# Nanobody design against a DUF6088 family protein from Burkholderiales

Target, the DUF6088 family protein: MATLPESIVLHAKSLPEGGVLSPKEFLHLGSRAAVDQALSRLTNEGKLLRVARGTCVTPVSSRFGTRAPAPEKVVNALAAQNGEVVTPHGANAANAVGLTRQVPIREAYLTSGRTRKLKLGRSEVMVKHAPH

Starting nanobody, numbered sequentially along the chain: DVQLVESGGGVVQPGGSLRLSCVASGYAVGKINNGWYRQAPGKEREKVAHIQWTGDTNYADSAKGRFTISRDESKNTVYLQMNSLRPEDTAAYYCRAINTYSDESYWGQGTLVTVSS

Predicted complex (target, then binder):
Amino acid sequence: MATLPESIVLHAKSLPEGGVLSPKEFLHLGSRAAVDQALSRLTNEGKLLRVARGTCVTPVSSRFGTRAPAPEKVVNALAAQNGEVVTPHGANAANAVGLTRQVPIREAYLTSGRTRKLKLGRSEVMVKHAPH
Amino acid sequence: DVQLVESGGGVVQPGGSLRLSCVASGYAVGKINNGWYRQAPGKEREKVAHIQWTGDTNYADSAKGRFTISRDESKNTVYLQMNSLRPEDTAAYYCRAINTYSDESYWGQGTLVTVSS
């Protein structure tokens, strides 16, 4: 029998790389509070990544380790989910080679939607509203 | 073949500091979740600190503000820096590795920390 967290993980594994998850997708499996708690537990265990408020993605995992999904795939999945148009931002899209290996922040994409910052494991991506 | 070897335990006076080390083999510490746990005599093993493959950390309430988990990927080692030690921190300390793909856990053999005047 699959528990609520197990059901969430099974669904996440069925998505293509970068596929996004939100609590609304799991309300047939439990109350909103139970779903939120399950998502929080899975995130704390590193089985999901919280990329923004209310939004998780699945990492790319194998028996040998785990990595974040490619930023382009996450941004495209979010754009498709929200009905936004997203394009890459400029030639200086960031491979920011900082003096630290922690979390680089770069303006990487333009969107018809709201400006927001996405955390992708050890990196961050800015998705910026285009003024048109 | 996953192995974890803890070191750095010992006897220290209250208010003192120790750094525990956990040398790993069979996996890269930056690609898997790691944690420190402790077990005092007659008590159940409890979480002290975790570091996820993302680098995100979390701590038990008893450790917050005093202990710091970290890792050095070039030495494939996980650390626990313990400051402001108290007698109630006396326990065997164990390193844990958790594979998020399989839910398998691997444990070290432990290192003893004694805090006494």

Every structure and effect reported here came from computational prediction rather than measurement.

## Trial 1: D103E

D103E lengthened the binder's CDR3 aspartate, which formed a salt bridge with target K47. With this substitution, predicted binding suffered. The variant could not be placed reliably on the target. Because the charge was preserved, side-chain length or flexibility probably mattered here. The starting design remained the incumbent.

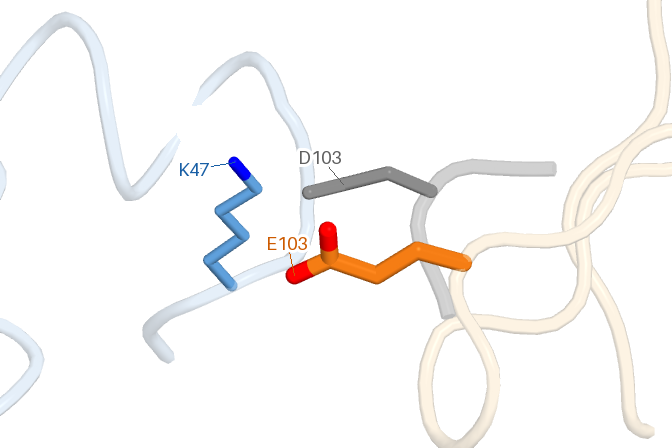
D103E beside target K47, with the old side chain gray, the new one orange and the target's residues blue. Here and below, any dashes link polar atoms that lie close in one sampled model; the discussion ignores those that don't recur across predictions.

## Trial 2: D56P/D103G

D56P/D103G removed two binder salt bridges, from D56 in CDR2 to target K119 and from D103 to target K47. When it came to this pair, modelled binding got worse, and the incumbent stayed. No dependable pose emerged. Lost charges or altered loop shapes could have been responsible, since proline restricts a backbone and glycine loosens it.

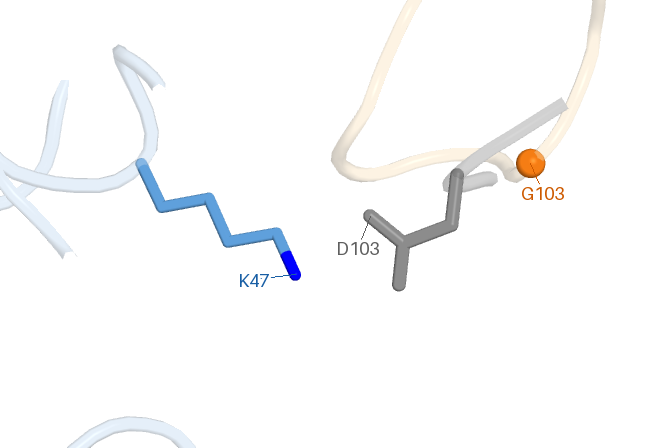
D103G with target K47.

## Trial 3: Q52R/W53Y

Q52R/W53Y changed neighbours in CDR2. Binder Q52 hydrogen-bonded to the target backbone at T43, N44 and G46. Binder W53 lay against target L49, P59, T66, R67 and A68, with hydrogen bonds to the G46 backbone and, through its own backbone, to R122.

Upon substitution, the complex was predicted to form less readily, and the pair was dropped. The new contacts were uncertain. Arginine may have fitted poorly, or tyrosine may have covered too little of the surface beneath the indole.

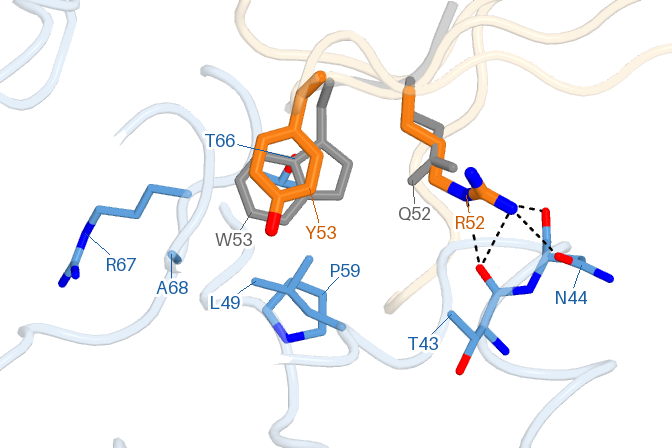
Q52R/W53Y with target T43, N44, L49, P59 and T66 to A68.

## Trial 4: Q52Y/Y101Q

Q52Y/Y101Q put a ring where binder Q52 bonded to the target backbone and removed one from CDR3, where Y101 rested on target S61, S62 and R63. After the exchange, the binder showed a loss in predicted affinity relative to the incumbent, which was retained. With no trustworthy pose, crowding at binder position 52 and lost packing at 101 were both plausible.

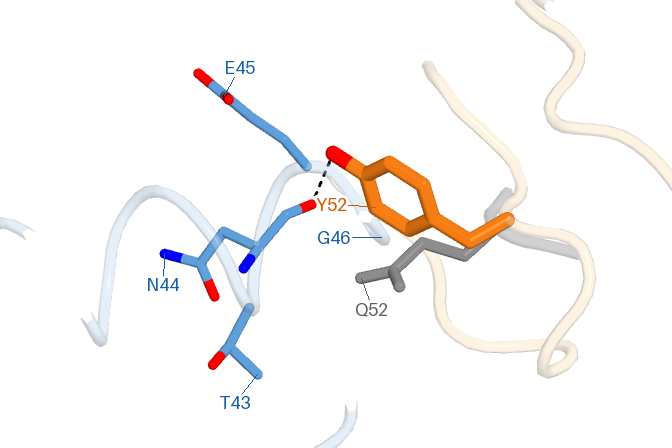
Q52Y with target T43 to G46.

## Trial 5: Y101F/D103N

Y101F/D103N took the hydroxyl off the binder ring lying on target S61 to R63 and neutralised the partner of target K47. What this produced was weaker predicted binding, so neither substitution was kept. The interface was unresolved. Both side chains kept roughly their shape, which suggested that the hydroxyl, the charge or both contributed.

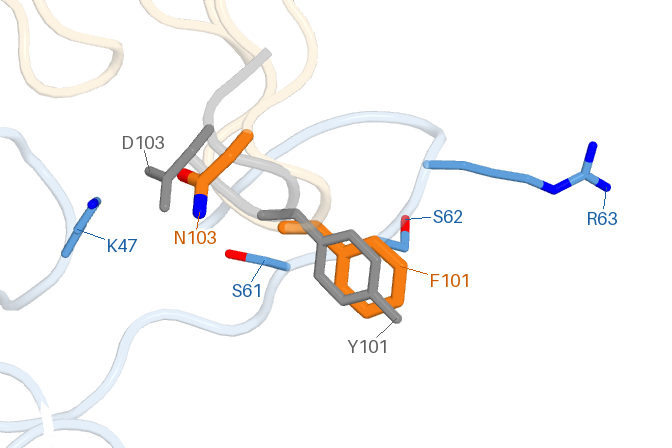
Y101F/D103N with target K47 and S61 to R63.

## Trial 6: Y101D/D103G

Y101D/D103G replaced the binder ring against target S61 to R63 with an acid and removed the acid paired with target K47. By prediction, the pair probably impaired binding, and it was set aside. No clear binding mode appeared, but a carboxylate elsewhere in CDR3 seemed unable to make up for the original contacts.

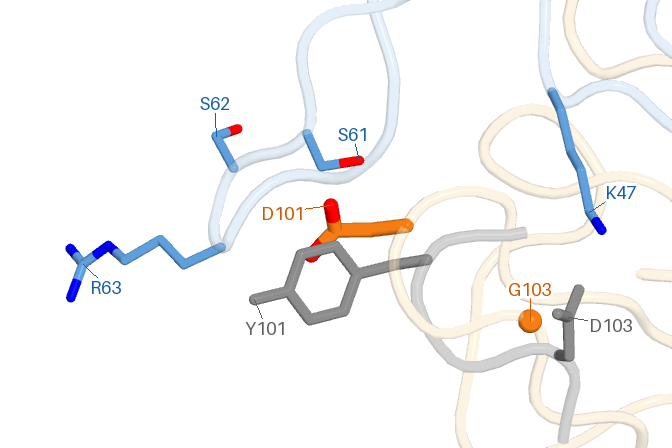
Y101D/D103G with target K47 and S61 to R63.

## Trial 7: W53Y/D103L

W53Y/D103L shrank the binder aromatic covering target L49, P59 and T66 to A68, and placed a hydrophobic residue opposite target K47. On this pairing, computed binding suffered, leaving the incumbent in place. The variant's position was uncertain. Leucine cannot form a salt bridge and tyrosine offers less surface than tryptophan, so either could have contributed.

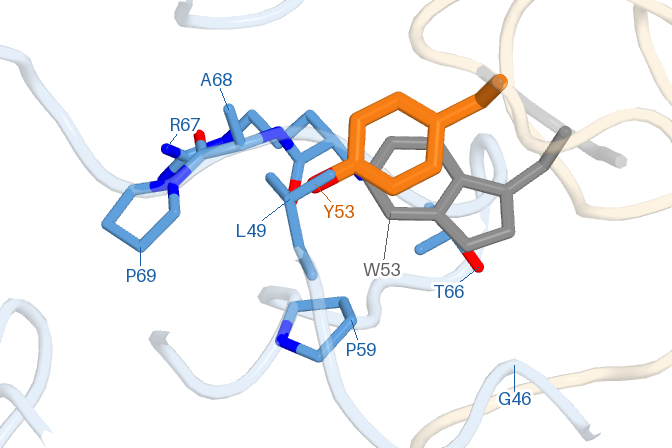
W53Y with target G46, L49, P59 and T66 to P69.

## Trial 8: A28T/D56R

A28T/D56R altered binder A28 in CDR1, which had no consistent target contact, and reversed the charge of D56, the partner of target K119. When it came to these substitutions, predicted binding got better, and the variant became the incumbent.

Binder R56 hydrogen-bonded to target N44 in place of the old salt bridge, while binder T28 still made no lasting contact. Binder Q52 lost its bond to the target G46 backbone. Arginine's long reach to a new polar partner was a plausible reason, although the two substitutions were never separated.

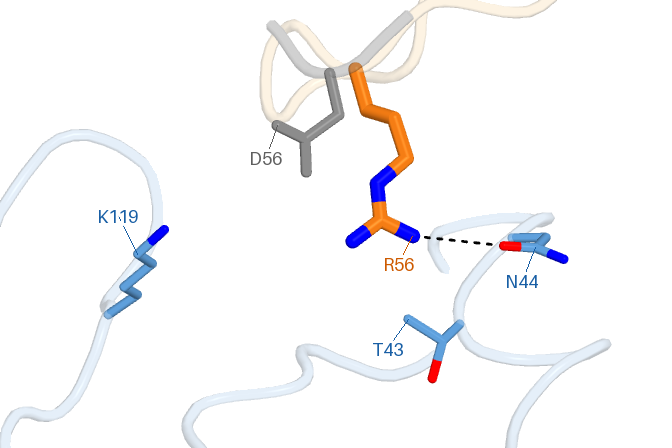
D56R with target T43, N44 and K119.

## Trial 9: K31H/T100Q

K31H/T100Q changed two binder residues that met target T66. K31 in CDR1 bonded to it backbone to backbone, while T100 in CDR3 hydrogen-bonded to it and leaned on target K47. After these substitutions, the binder showed a large loss in predicted affinity, and the incumbent stood. No reliable contacts could be read. The new side chains may have disturbed how the two loops met the target.

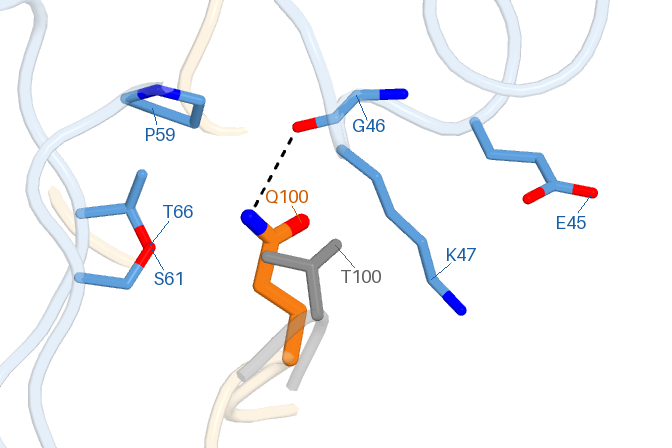
T100Q with target E45 to K47, P59, S61 and T66.

## Trial 10: Q52S/W53Q

Q52S/W53Q shortened binder Q52, then bonded to the target backbone at T43 and N44, and replaced the indole covering target P59 and T66 to A68 with an amide. Upon this change, the modelled complex formed far less readily, and the variant was discarded. It had no well-defined pose. Loss of the broad aromatic face was a likely cause, though serine may have shared in it.

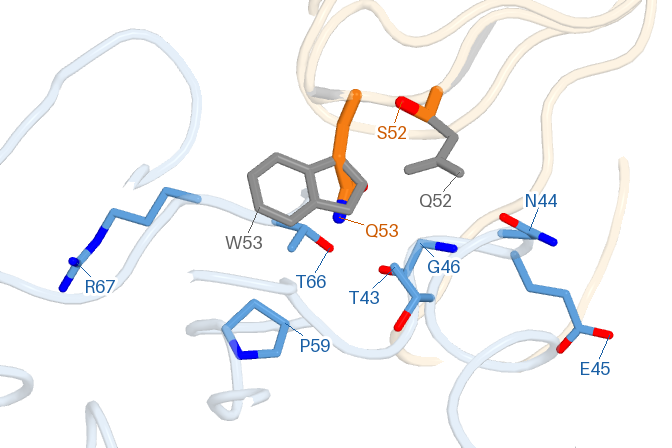
Q52S/W53Q laid onto the earlier design's pose, with target T43 to G46, P59, T66 and R67.

## Trial 11: I32F

I32F enlarged a binder CDR1 residue that only grazed target G65. What it produced was tighter predicted binding, and it joined the incumbent.

Binder F32 now sat against target G65, although binder T100 no longer leaned on target K47. Glycine leaves its backbone exposed, and a flat ring probably covered that surface better than a branched side chain could.

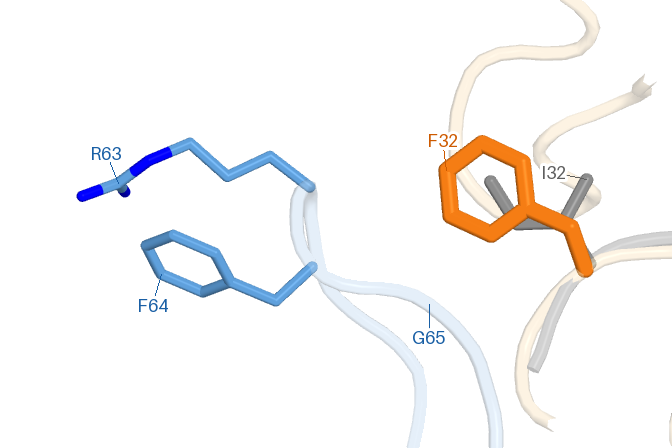
I32F with target R63, F64 and G65.

## Trial 12: Q52T/T54A

Q52T/T54A trimmed both neighbours of binder W53. In the incumbent, Q52 bonded to the target N44 backbone, and T54 lightly brushed target L49, G121 and R122. The pair probably improved binding, according to the prediction, and was carried forward.

Binder T52 settled against target G46, while binder A54 just reached target L49. Nearby, binder H50 gained a hydrogen bond to the target N44 backbone, and binder R56 came to rest on target T43 and N44. The binder's framework R71 also no longer lay close to the like-charged target R122. Together, the smaller side chains may have let CDR2 seat more snugly.

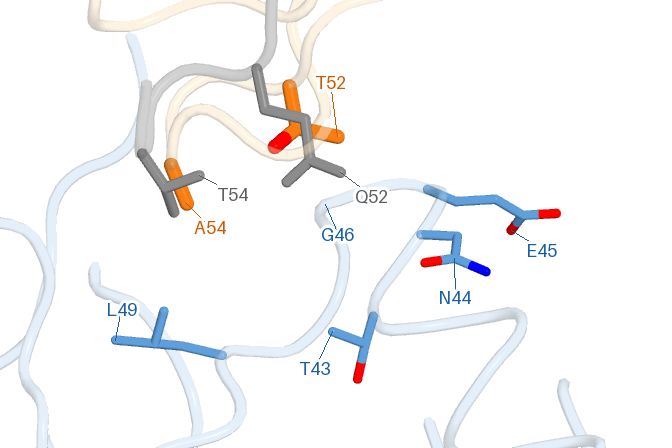
Q52T/T54A with target T43 to G46 and L49.

## Trial 13: K31F/N99Y

K31F/N99Y introduced two aromatics. Binder K31 touched target G65 and bonded to the T66 backbone, while binder N99 in CDR3 hydrogen-bonded to the target backbone at S62 and R63. After the change, expected affinity fell far below the incumbent's, and the pair was rejected. The pose was indeterminate. Bulky rings may have displaced these close backbone contacts.

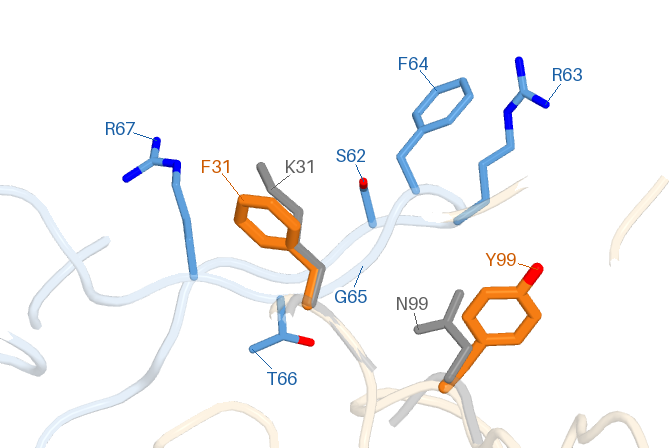
K31F/N99Y laid onto the earlier design's pose, with target S62 to R67.

## Trial 14: W53E

W53E put an acid in place of the binder tryptophan that bonded to the target G46 backbone and covered G46, L49, P59 and T66 to A68. On this substitution alone, predicted binding suffered greatly, so tryptophan stayed. No credible arrangement was found. Glutamate probably failed to replace the indole's broad packing, and its side chain lacks the indole's hydrogen-bond donor.

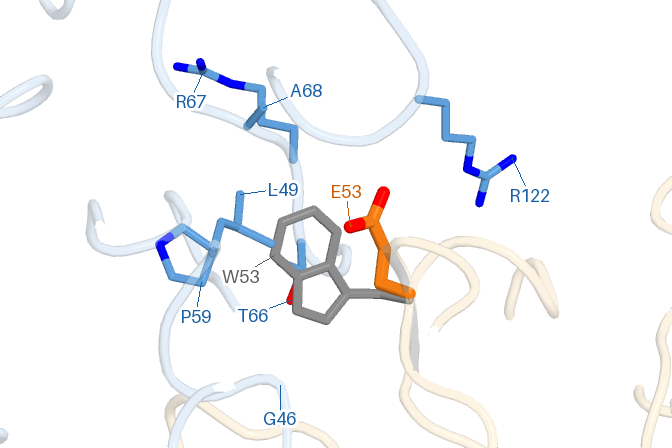
W53E with target G46, L49, P59, T66 to A68 and R122.

## Trial 15: T52K

T52K placed a long, positive side chain where binder T52 rested on target G46. When it came to lysine, modelled binding got worse, and threonine was retained.

Binder K52 bonded to the target N44 backbone and lay along N44 and E45. However, binder H50 lost its bond to target N44, binder R56 lost its contact with target T43, and binder R71 again approached target R122. Lysine's own contacts apparently came at the expense of the surrounding fit.

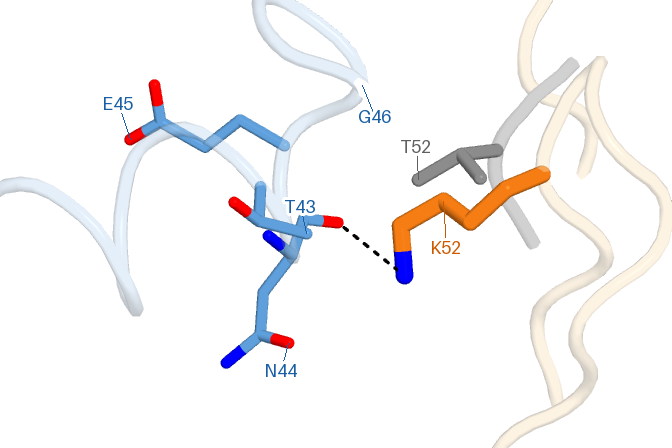
T52K with target T43 to G46.

## Trial 16: T52D/Y101E

T52D/Y101E put acids at the binder positions resting on target G46 and on target S61 to R63. Upon this substitution, the complex was predicted to form far less readily, and the incumbent was unchanged. Contacts could not be assigned with confidence. The cost of burying charges, the loss of the tyrosine ring or both could have explained the result.

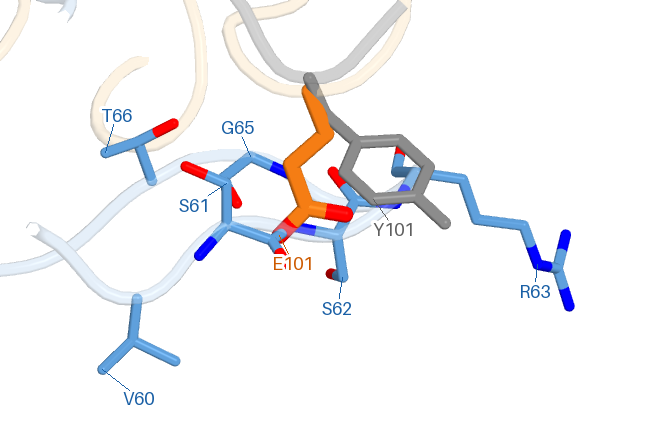
Y101E laid onto the earlier design's pose, with target V60 to R63, G65 and T66.

## Trial 17: W53K/D103Y

W53K/D103Y replaced the binder indole spanning target G46, L49, P59 and T66 to A68, along with the acid paired with target K47. By prediction, this probably impaired binding severely, and it was not adopted. No convincing pose remained. The likely cause was giving up both aromatic packing and a salt bridge.

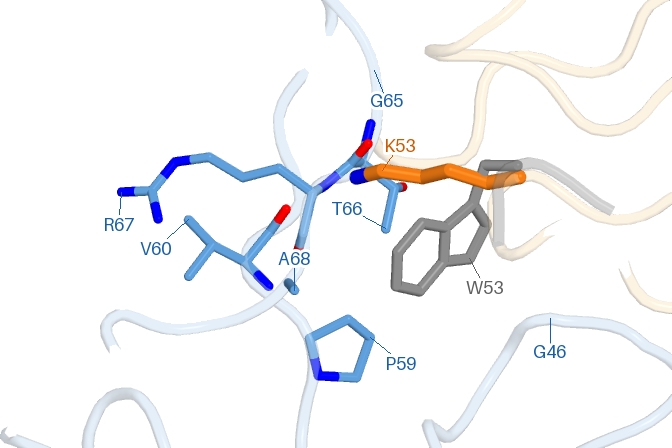
W53K laid onto the earlier design's pose, with target G46, P59, V60 and G65 to A68.

## A28T/I32F/Q52T/T54A/D56R

The best design was the incumbent from trial 12: DVQLVESGGGVVQPGGSLRLSCVASGYTVGKFNNGWYRQAPGKEREKVAHITWAGRTNYADSAKGRFTISRDESKNTVYLQMNSLRPEDTAAYYCRAINTYSDESYWGQGTLVTVSS

It was predicted to bind far better than the starting nanobody, with moderate confidence in the modelled interface.

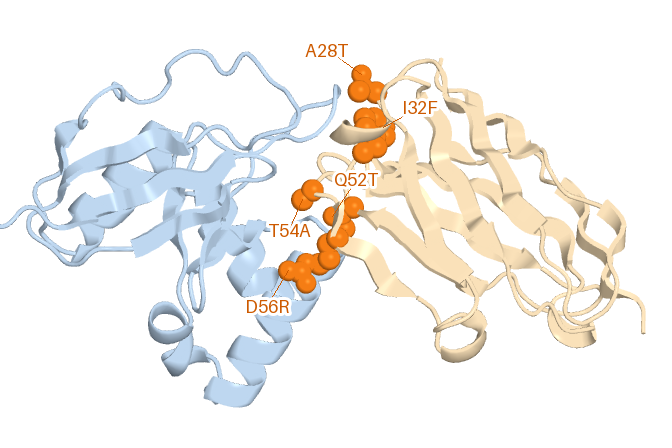
The whole final complex, with the target pale blue, the binder pale orange and the side chains that differ from the start as orange spheres.

The predictions favoured a binder that engaged target T43 to L49 and the loop from P59 to A68, often through exposed backbone. They favoured tryptophan at binder position 53 for broad packing and aspartate at 103 opposite target K47, where even glutamate did worse. They also supported keeping the binder's aromatic Y101 and the hydrogen-bonding K31, N99 and T100, although these were only changed in pairs. Binder N33, bonded to the target E45 backbone, and binder H50 went untested.

The one isolated gain came from a flat aromatic at binder position 32, against target G65. Compact residues at binder positions 52 and 54 were favoured together, and arginine at 56, reaching target N44, was favoured alongside A28T, despite ending up near the like-charged target R50. The predictions argued against a long or charged side chain at binder position 52, against replacing W53 or D103, and against adding contacts that cost neighbouring residues theirs.